# Mutating a minibinder against a bacterial PilZ domain-containing protein

The target is a bacterial PilZ domain-containing protein.

Target sequence: MSKIEKRKHHRIDSLNLSYLCVNENNEVVKQGMGRTLNVSESGILLETVFPLKKNLSLSISIGLEDDLVDIQGKVIHCRTGQKKRFETGIEFVDINKAALVILQRFVDFFLKSQKSV

Starting minibinder: SEEEERLRREIREAERQIYEIIDEELPPEMQRVNRLHVEKIMRLPGTRLTLEQAADLLIQLLEMLREAVQ

Predicted complex (target, then binder):
């Protein structure tokens, strides 16, 4: 495997996308894709190309292998990151049991990818 | 309408390019979850998303995939 292919393989293995949807009064007012920078059972830090206001309620779809689960969240903070990107901290709310199982697997996968140096 | 037809063509083209990357560039364990994201986006112009919102979201997804595989 060439050096170029090894770097490409690493970027692909680190790809953790999430779909997010901002709802106000039961209407979708904003949506987009974000990359997971960090995650736990209580929240997620997403990198996006757009900012999000503090205290917005939103839905996040996270996925692992064959499973895509929607989790409700609330924006805690948003700051400018690198390369005109934004980093948004989101606290999960009202996680049902089935979603929690998938979230726990996602967190485990993410932590393992961080140890792979 | 002409605008609606243009948006539908953009959506189909973005979808085609996304599936090419998924099928040709991603390992099997990454293919299914990314197809699920596409399916979620594609499901529903006219129910939860406008065509413009769906096209924009697919373009965002396409750009993120391109960045990962370059």
């Amino acid at each position: 495997m060439s050096k170029i292919e090894k770097r490409k393989h690493h970027r692909i293995d680190s790809l953790n996308l999430s779909y997010l949807c901002v709802n106000e009064n039961n209407e979708v007012v904003k949506q987009g894709m974000g990359r997971t920078l960090n995650v736990s059972e209580s929240g997620i830090l997403l990198e996006t190309v757009f900012p999000l206001k503090k205290n917005l309620s939103l839905s996040i779809s996270i996925g692992l292998e064959d499973d895509l689960v929607d989790i409700q969240g609330k924006v805690i903070h948003c700051r400018t990151g690198q390369k005109k990107r934004f980093e948004t901290g989101i606290e999960f709310v009202d996680i049902n049991k089935a979603a929690l199982v998938i979230l726990q697997r996602f967190v485990d996968f993410f932590l393992k990818s961080q140890k792979s140096v | 309408s002409e605008e609606e037809e243009r948006l539908r063509r953009e959506i189909r083209e973005a979808e085609r390019q996304i599936y090419e990357i998924i099928d040709e560039e991603l390992p099997p364990e990454m293919q299914r979850v990314n197809r699920l994201h596409v399916e979620k986006i594609m499901r529903l112009p006219g129910t939860r998303l406008t065509l413009e919102q769906a096209a924009d979201l697919l373009i965002q997804l396409l750009e993120m995939l391109r960045e990962a595989v370059q």

All structures here, and all verdicts on whether a mutation strengthens, weakens or preserves binding, come from computation rather than measurement.

## Step 1: E15I+E25D+R32Q

This triple mutant is a better predicted binder and becomes the parent sequence. Q32 in helix 2 still rests against target D66 but gives up the arginine's salt bridge, D25 loses the bridge to target K8, and position 15 stays clear of the target. Binder M30 and H37 gain packing, although the contacts do not clearly explain the improvement.

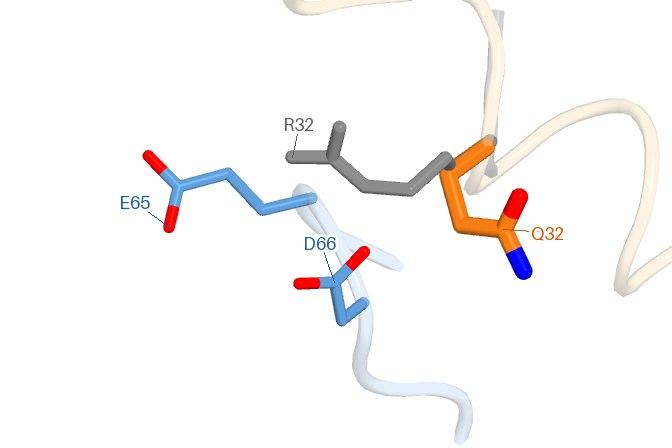
R32Q beside target E65 and D66, with the old side chain gray, the new one orange and target residues blue. In every panel, a dashed line is a polar contact in that particular model; only those that persist from model to model count as bonds in the text.

## Step 2: N34Y+A68Q

Adding N34Y+A68Q gives a better predicted binder, and both mutations are carried forward. Neither original residue engages the target firmly. Now Y34 in helix 2 lies against target N16 and hydrogen-bonds to it, while Q68 bonds to the same asparagine from helix 3. Longer polar side chains seem to reach an underused partner, though either could account for the gain.

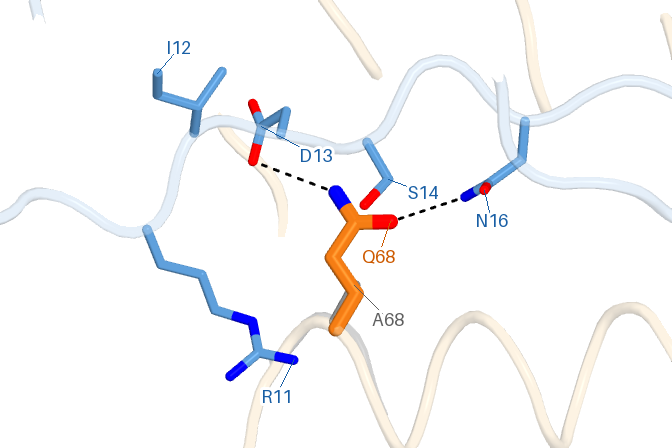
A68Q with target R11 through S14 and N16.

## Step 3: R48Y+Q53S+Q60Y

The result is a far poorer predicted binder, in a shifted pose. Y48 in the loop loses the arginine's hydrogen bonds to target N26, and S53 appears too short to keep the glutamine's bonds to target V28 and Q31. Y60 contacts target M33 and V49 but forfeits bonds to the strand backbone.

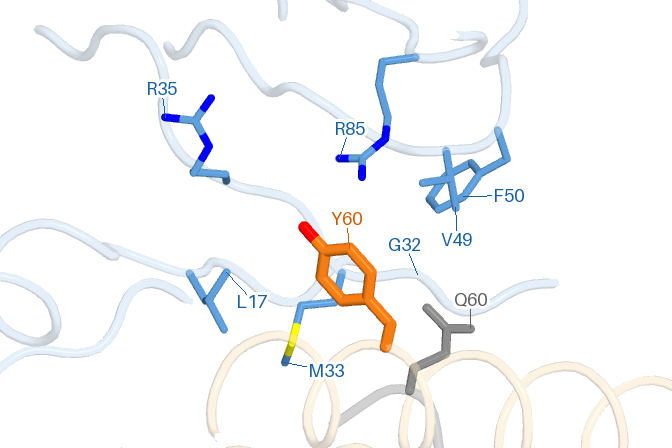
Q60Y near target G32, M33 and V49.

## Step 4: Q53M+Q70R

Q53M+Q70R makes a much poorer predicted binder. Methionine preserves packing against target Q31, but has no amide to hydrogen-bond with that residue or the target V28 backbone. Since binder position 70 has no stable contact before or after, those missing bonds are the likelier cause.

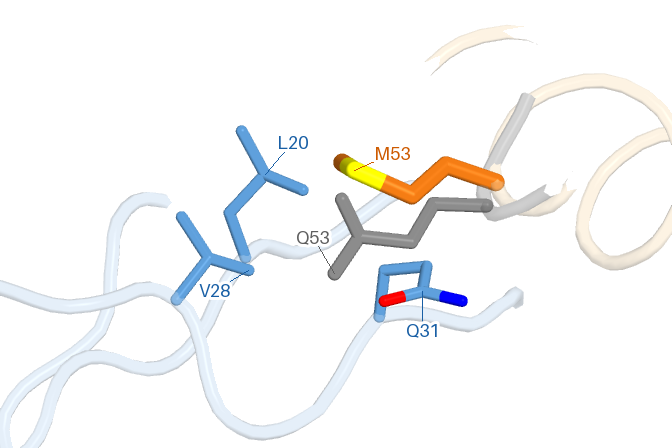
Q53M with target L20, V28 and Q31.

## Step 5: P27A+L49G

With these two loop mutations, the design is a far poorer predicted binder. A27 gains a backbone hydrogen bond to target I12, but G49 has no side chain to lay against target V28, and the pose moves. Removing a proline and adding a glycine may also loosen both loops.

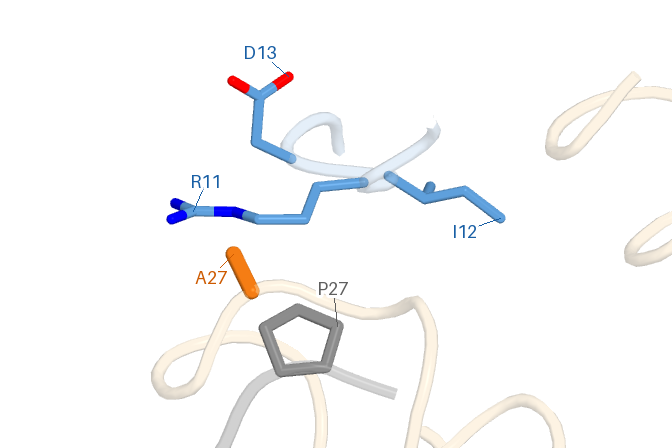
P27A alongside target R11, I12 and D13.

## Step 6: Y34L+R48T

This pair is a much poorer predicted binder than the parent sequence. Lacking a hydroxyl, L34 gives up target N16 and settles against L17 beside it. T48 drops the hydrogen bonds to target N26. The binder also shifts, breaking the backbone bond between its V33 and target E65.

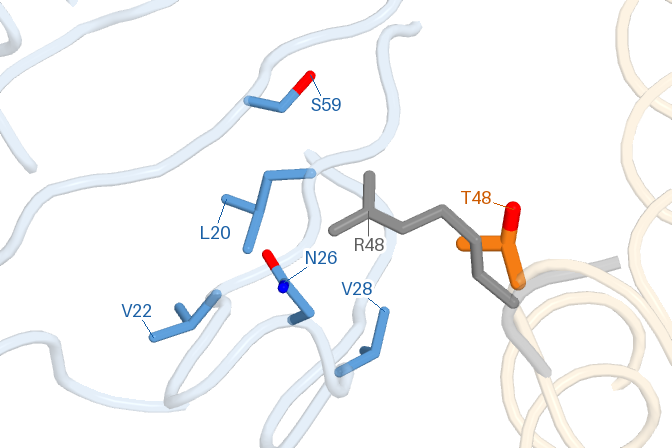
R48T near target N26 and V28.

## Step 7: L49M+L61I+M64H

Together these yield a poorer predicted binder. M49 and I61 keep their predecessors' partners, target V28 and M33. H64 hydrogen-bonds to target N16 but loses the methionine's contact with target G34. Binder Y34 meanwhile lets go of N16, so the histidine may be competing for it.

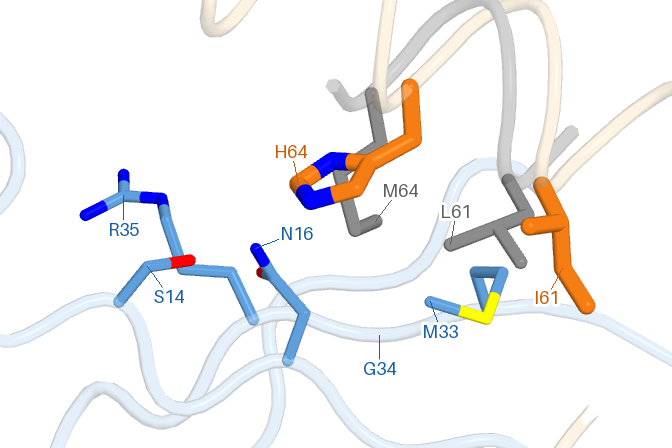
M64H and L61I with target N16, M33 and G34.

## Step 8: E29K+M64Y

A far poorer predicted binder comes out of E29K+M64Y. Position 29 only grazes target E65 either way. Y64 stays on target M33 and G34 but trades N16 for L17, and binder Q68 also loses its bond to N16. The rigid ring may fit less well than flexible methionine.

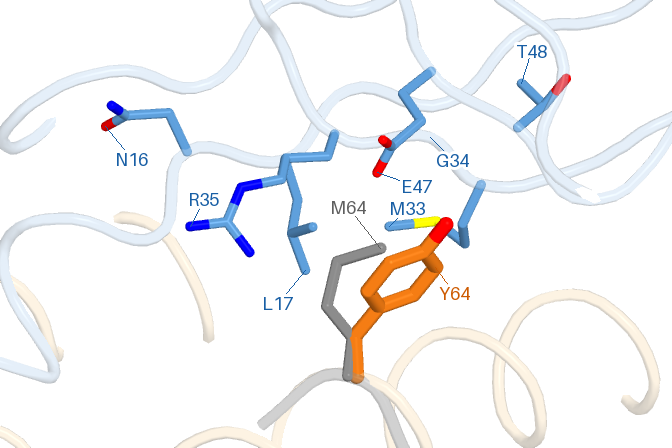
M64Y among target N16, L17, M33 and G34.

## Step 9: R48W+Q53Y

The doubly aromatic variant is a much poorer predicted binder. W48 finds no lasting contact, and Y53 merely brushes target V29 and Q31. The original hydrogen bonds to target N26, V28 and Q31 disappear, with no real packing in return.

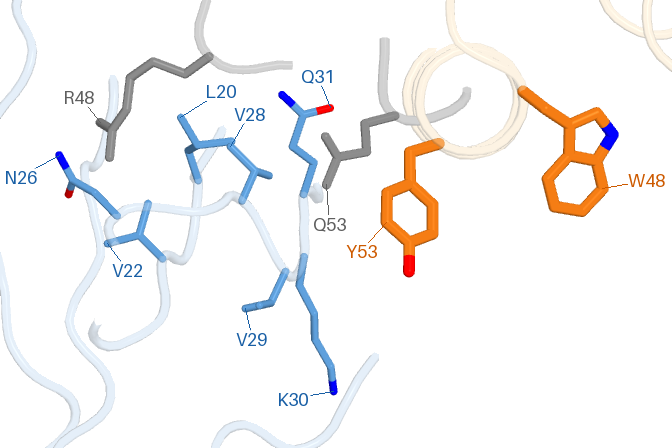
Q53Y and R48W near target N26, V28, V29 and Q31.

## Step 10: Q53N+M64T

Shortening both side chains produces a far poorer predicted binder. N53 retains an amide yet loses the bonds to target V28 and Q31, suggesting that reach matters as well as chemistry. T64 leaves target N16, M33 and G34 for L17, and the pose changes.

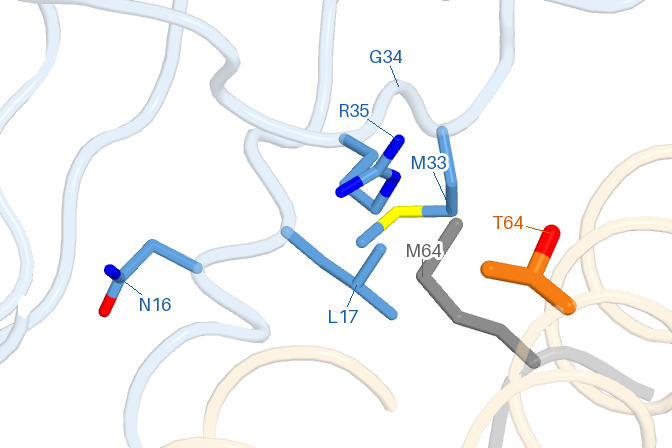
M64T with target N16, L17, M33 and G34.

## Step 11: Y34N+M64W

Y34N+M64W is a poorer predicted binder. Restoring asparagine at position 34 removes the tyrosine's hold on target N16. W64 also leaves N16, spreading across target L17, M33, R35, E47 and R85 as the binder repositions. That broader contact apparently cannot offset the losses.

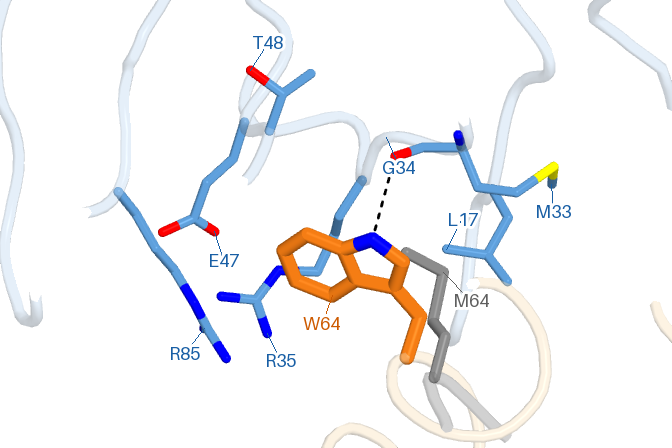
M64W amid target L17, M33, R35, E47 and R85.

## Step 12: Y34E+L57R

Introducing these charges gives a much poorer predicted binder, with no reliable placement from which to read new contacts. In the parent sequence, Y34 holds target N16 and L57 covers target Q31, G32 and M33. Burying a charge at either site could be costly.

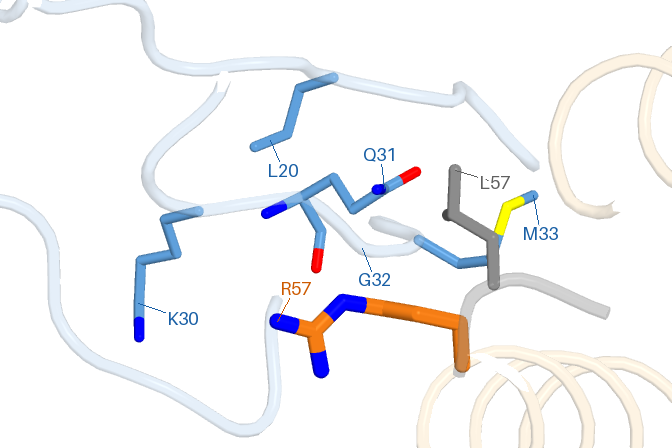
L57R with target L20 and K30 through M33.

## Step 13: P27R+V33K

Here the mutant is a far poorer predicted binder. V33 normally sits against target G63 and L64, its backbone bonded to target E65. K33 exchanges all of this for contact with target D66, without a salt bridge. R27 reaches target D13, but the pose shifts and binder Y34 loses target N16.

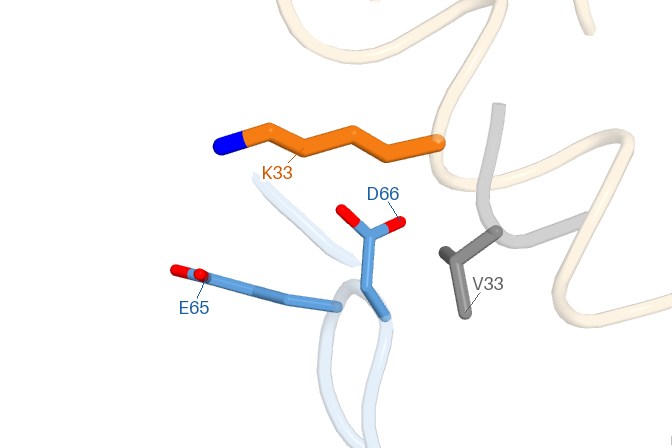
V33K near target E65 and D66, with the old binder superimposed on the new pose.

## Step 14: E29K+R48K

The two lysines make a poorer predicted binder. K29 again hardly meets target E65. K48 preserves the positive charge but not the hydrogen bonds to target N26, which suggests that arginine's guanidinium group offers more than charge.

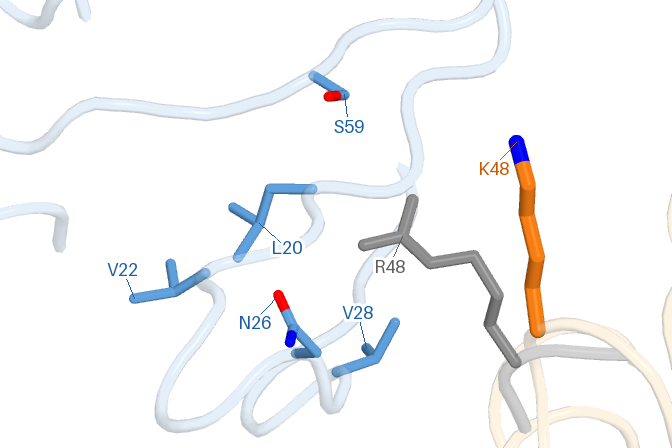
R48K beside target N26 and V28.

## Step 15: L36F+E67D

L36F+E67D turns out to be a much poorer predicted binder. The mutated residues' contacts do not explain why: F36 still lies along target D66, D67 and L68, and D67 of the binder keeps the salt bridge to target R85. Nearby, binder V33 loses its backbone bond to target E65, perhaps because the ring crowds helix 2.

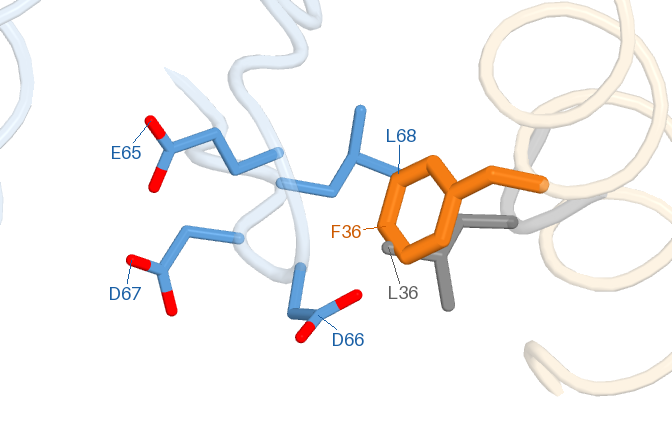
L36F against target E65 through L68.

## Step 16: E29R+L57W

This combination is a better predicted binder and becomes the parent sequence. R29 forms a salt bridge to target D13, a residue that glutamate would tend to repel. W57 retains leucine's contacts with target Q31, G32 and M33, extends to target S18 and L20, and hydrogen-bonds to the G32 backbone. An indole offers both a broad face and a donor for this strand surface, but the two mutations' contributions cannot be separated.

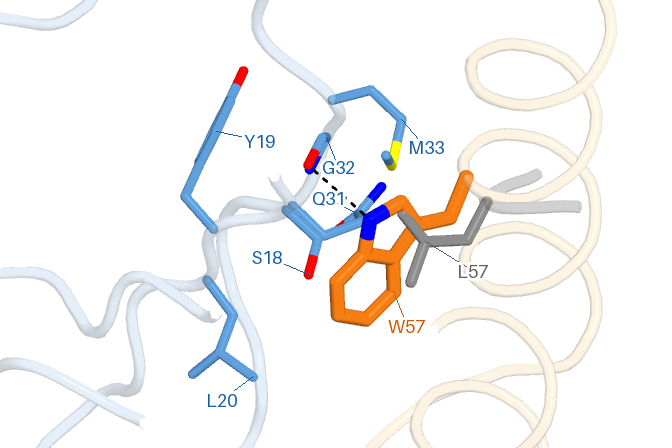
L57W with target S18 through L20 and Q31 through M33.

## Step 17: R48Y+M64Q

Compared with the new parent sequence, R48Y+M64Q is a far poorer predicted binder. Q64 keeps methionine's packing and adds hydrogen bonds to target N16 and M33. Y48 loses the bonds to target N26 and V28, making it the more plausible culprit.

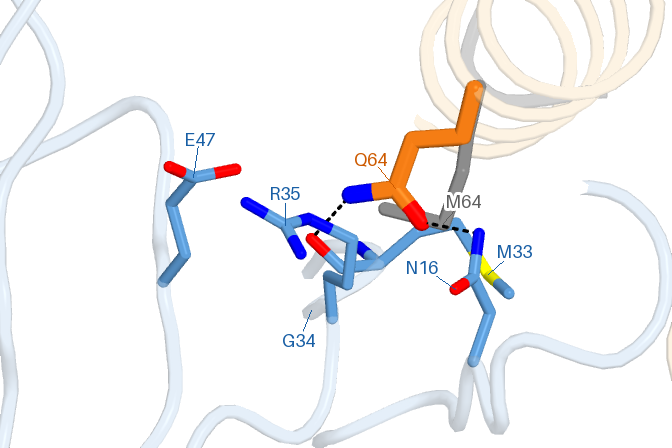
M64Q beside target N16, M33 and G34.

## The final design: E15I+E25D+E29R+R32Q+N34Y+L57W+A68Q

The best design, from step 16, also carries the mutations of steps 1 and 2 and is a far better predicted binder than the start, with a confidently modelled interface.

Final sequence: SEEEERLRREIREAIRQIYEIIDEDLPPRMQQVYRLHVEKIMRLPGTRLTLEQAADWLIQLLEMLREQVQ

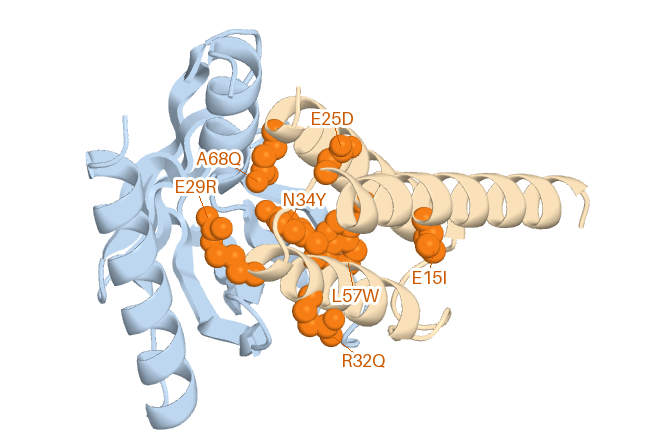
The final complex, with the target pale blue, the binder pale orange and side chains that differ from the start as orange spheres.

## What this target wants from a binder

The predictions favor packing on the target's strands, flanked by polar side chains long enough to reach their partners. Because mutations came in groups, individual preferences are inferences.

In helix 3, they favor W57, Q60 and flexible M64 over target Q31 to G34, with Q68 joining Y34 of helix 2 at target N16. Elsewhere in helix 2, aliphatic V33 and L36 suit the target's G63 to L68 stretch, while H37 bonds to target S18. Binder R29, K40 and E67 complement target D13, D70 and R85, respectively. Binder R48 and Q53 supply hydrogen bonds around target N26, V28 and Q31, and every variant replacing either is a poorer predicted binder.

The predictions disfavor shorter or aromatic residues at binder positions 48 and 53, glycine at 49, charge at 33, 34 or 57, and rings at 36 or 64. Added bulk looks most useful where it extends the packing and leaves the existing hydrogen bonds intact.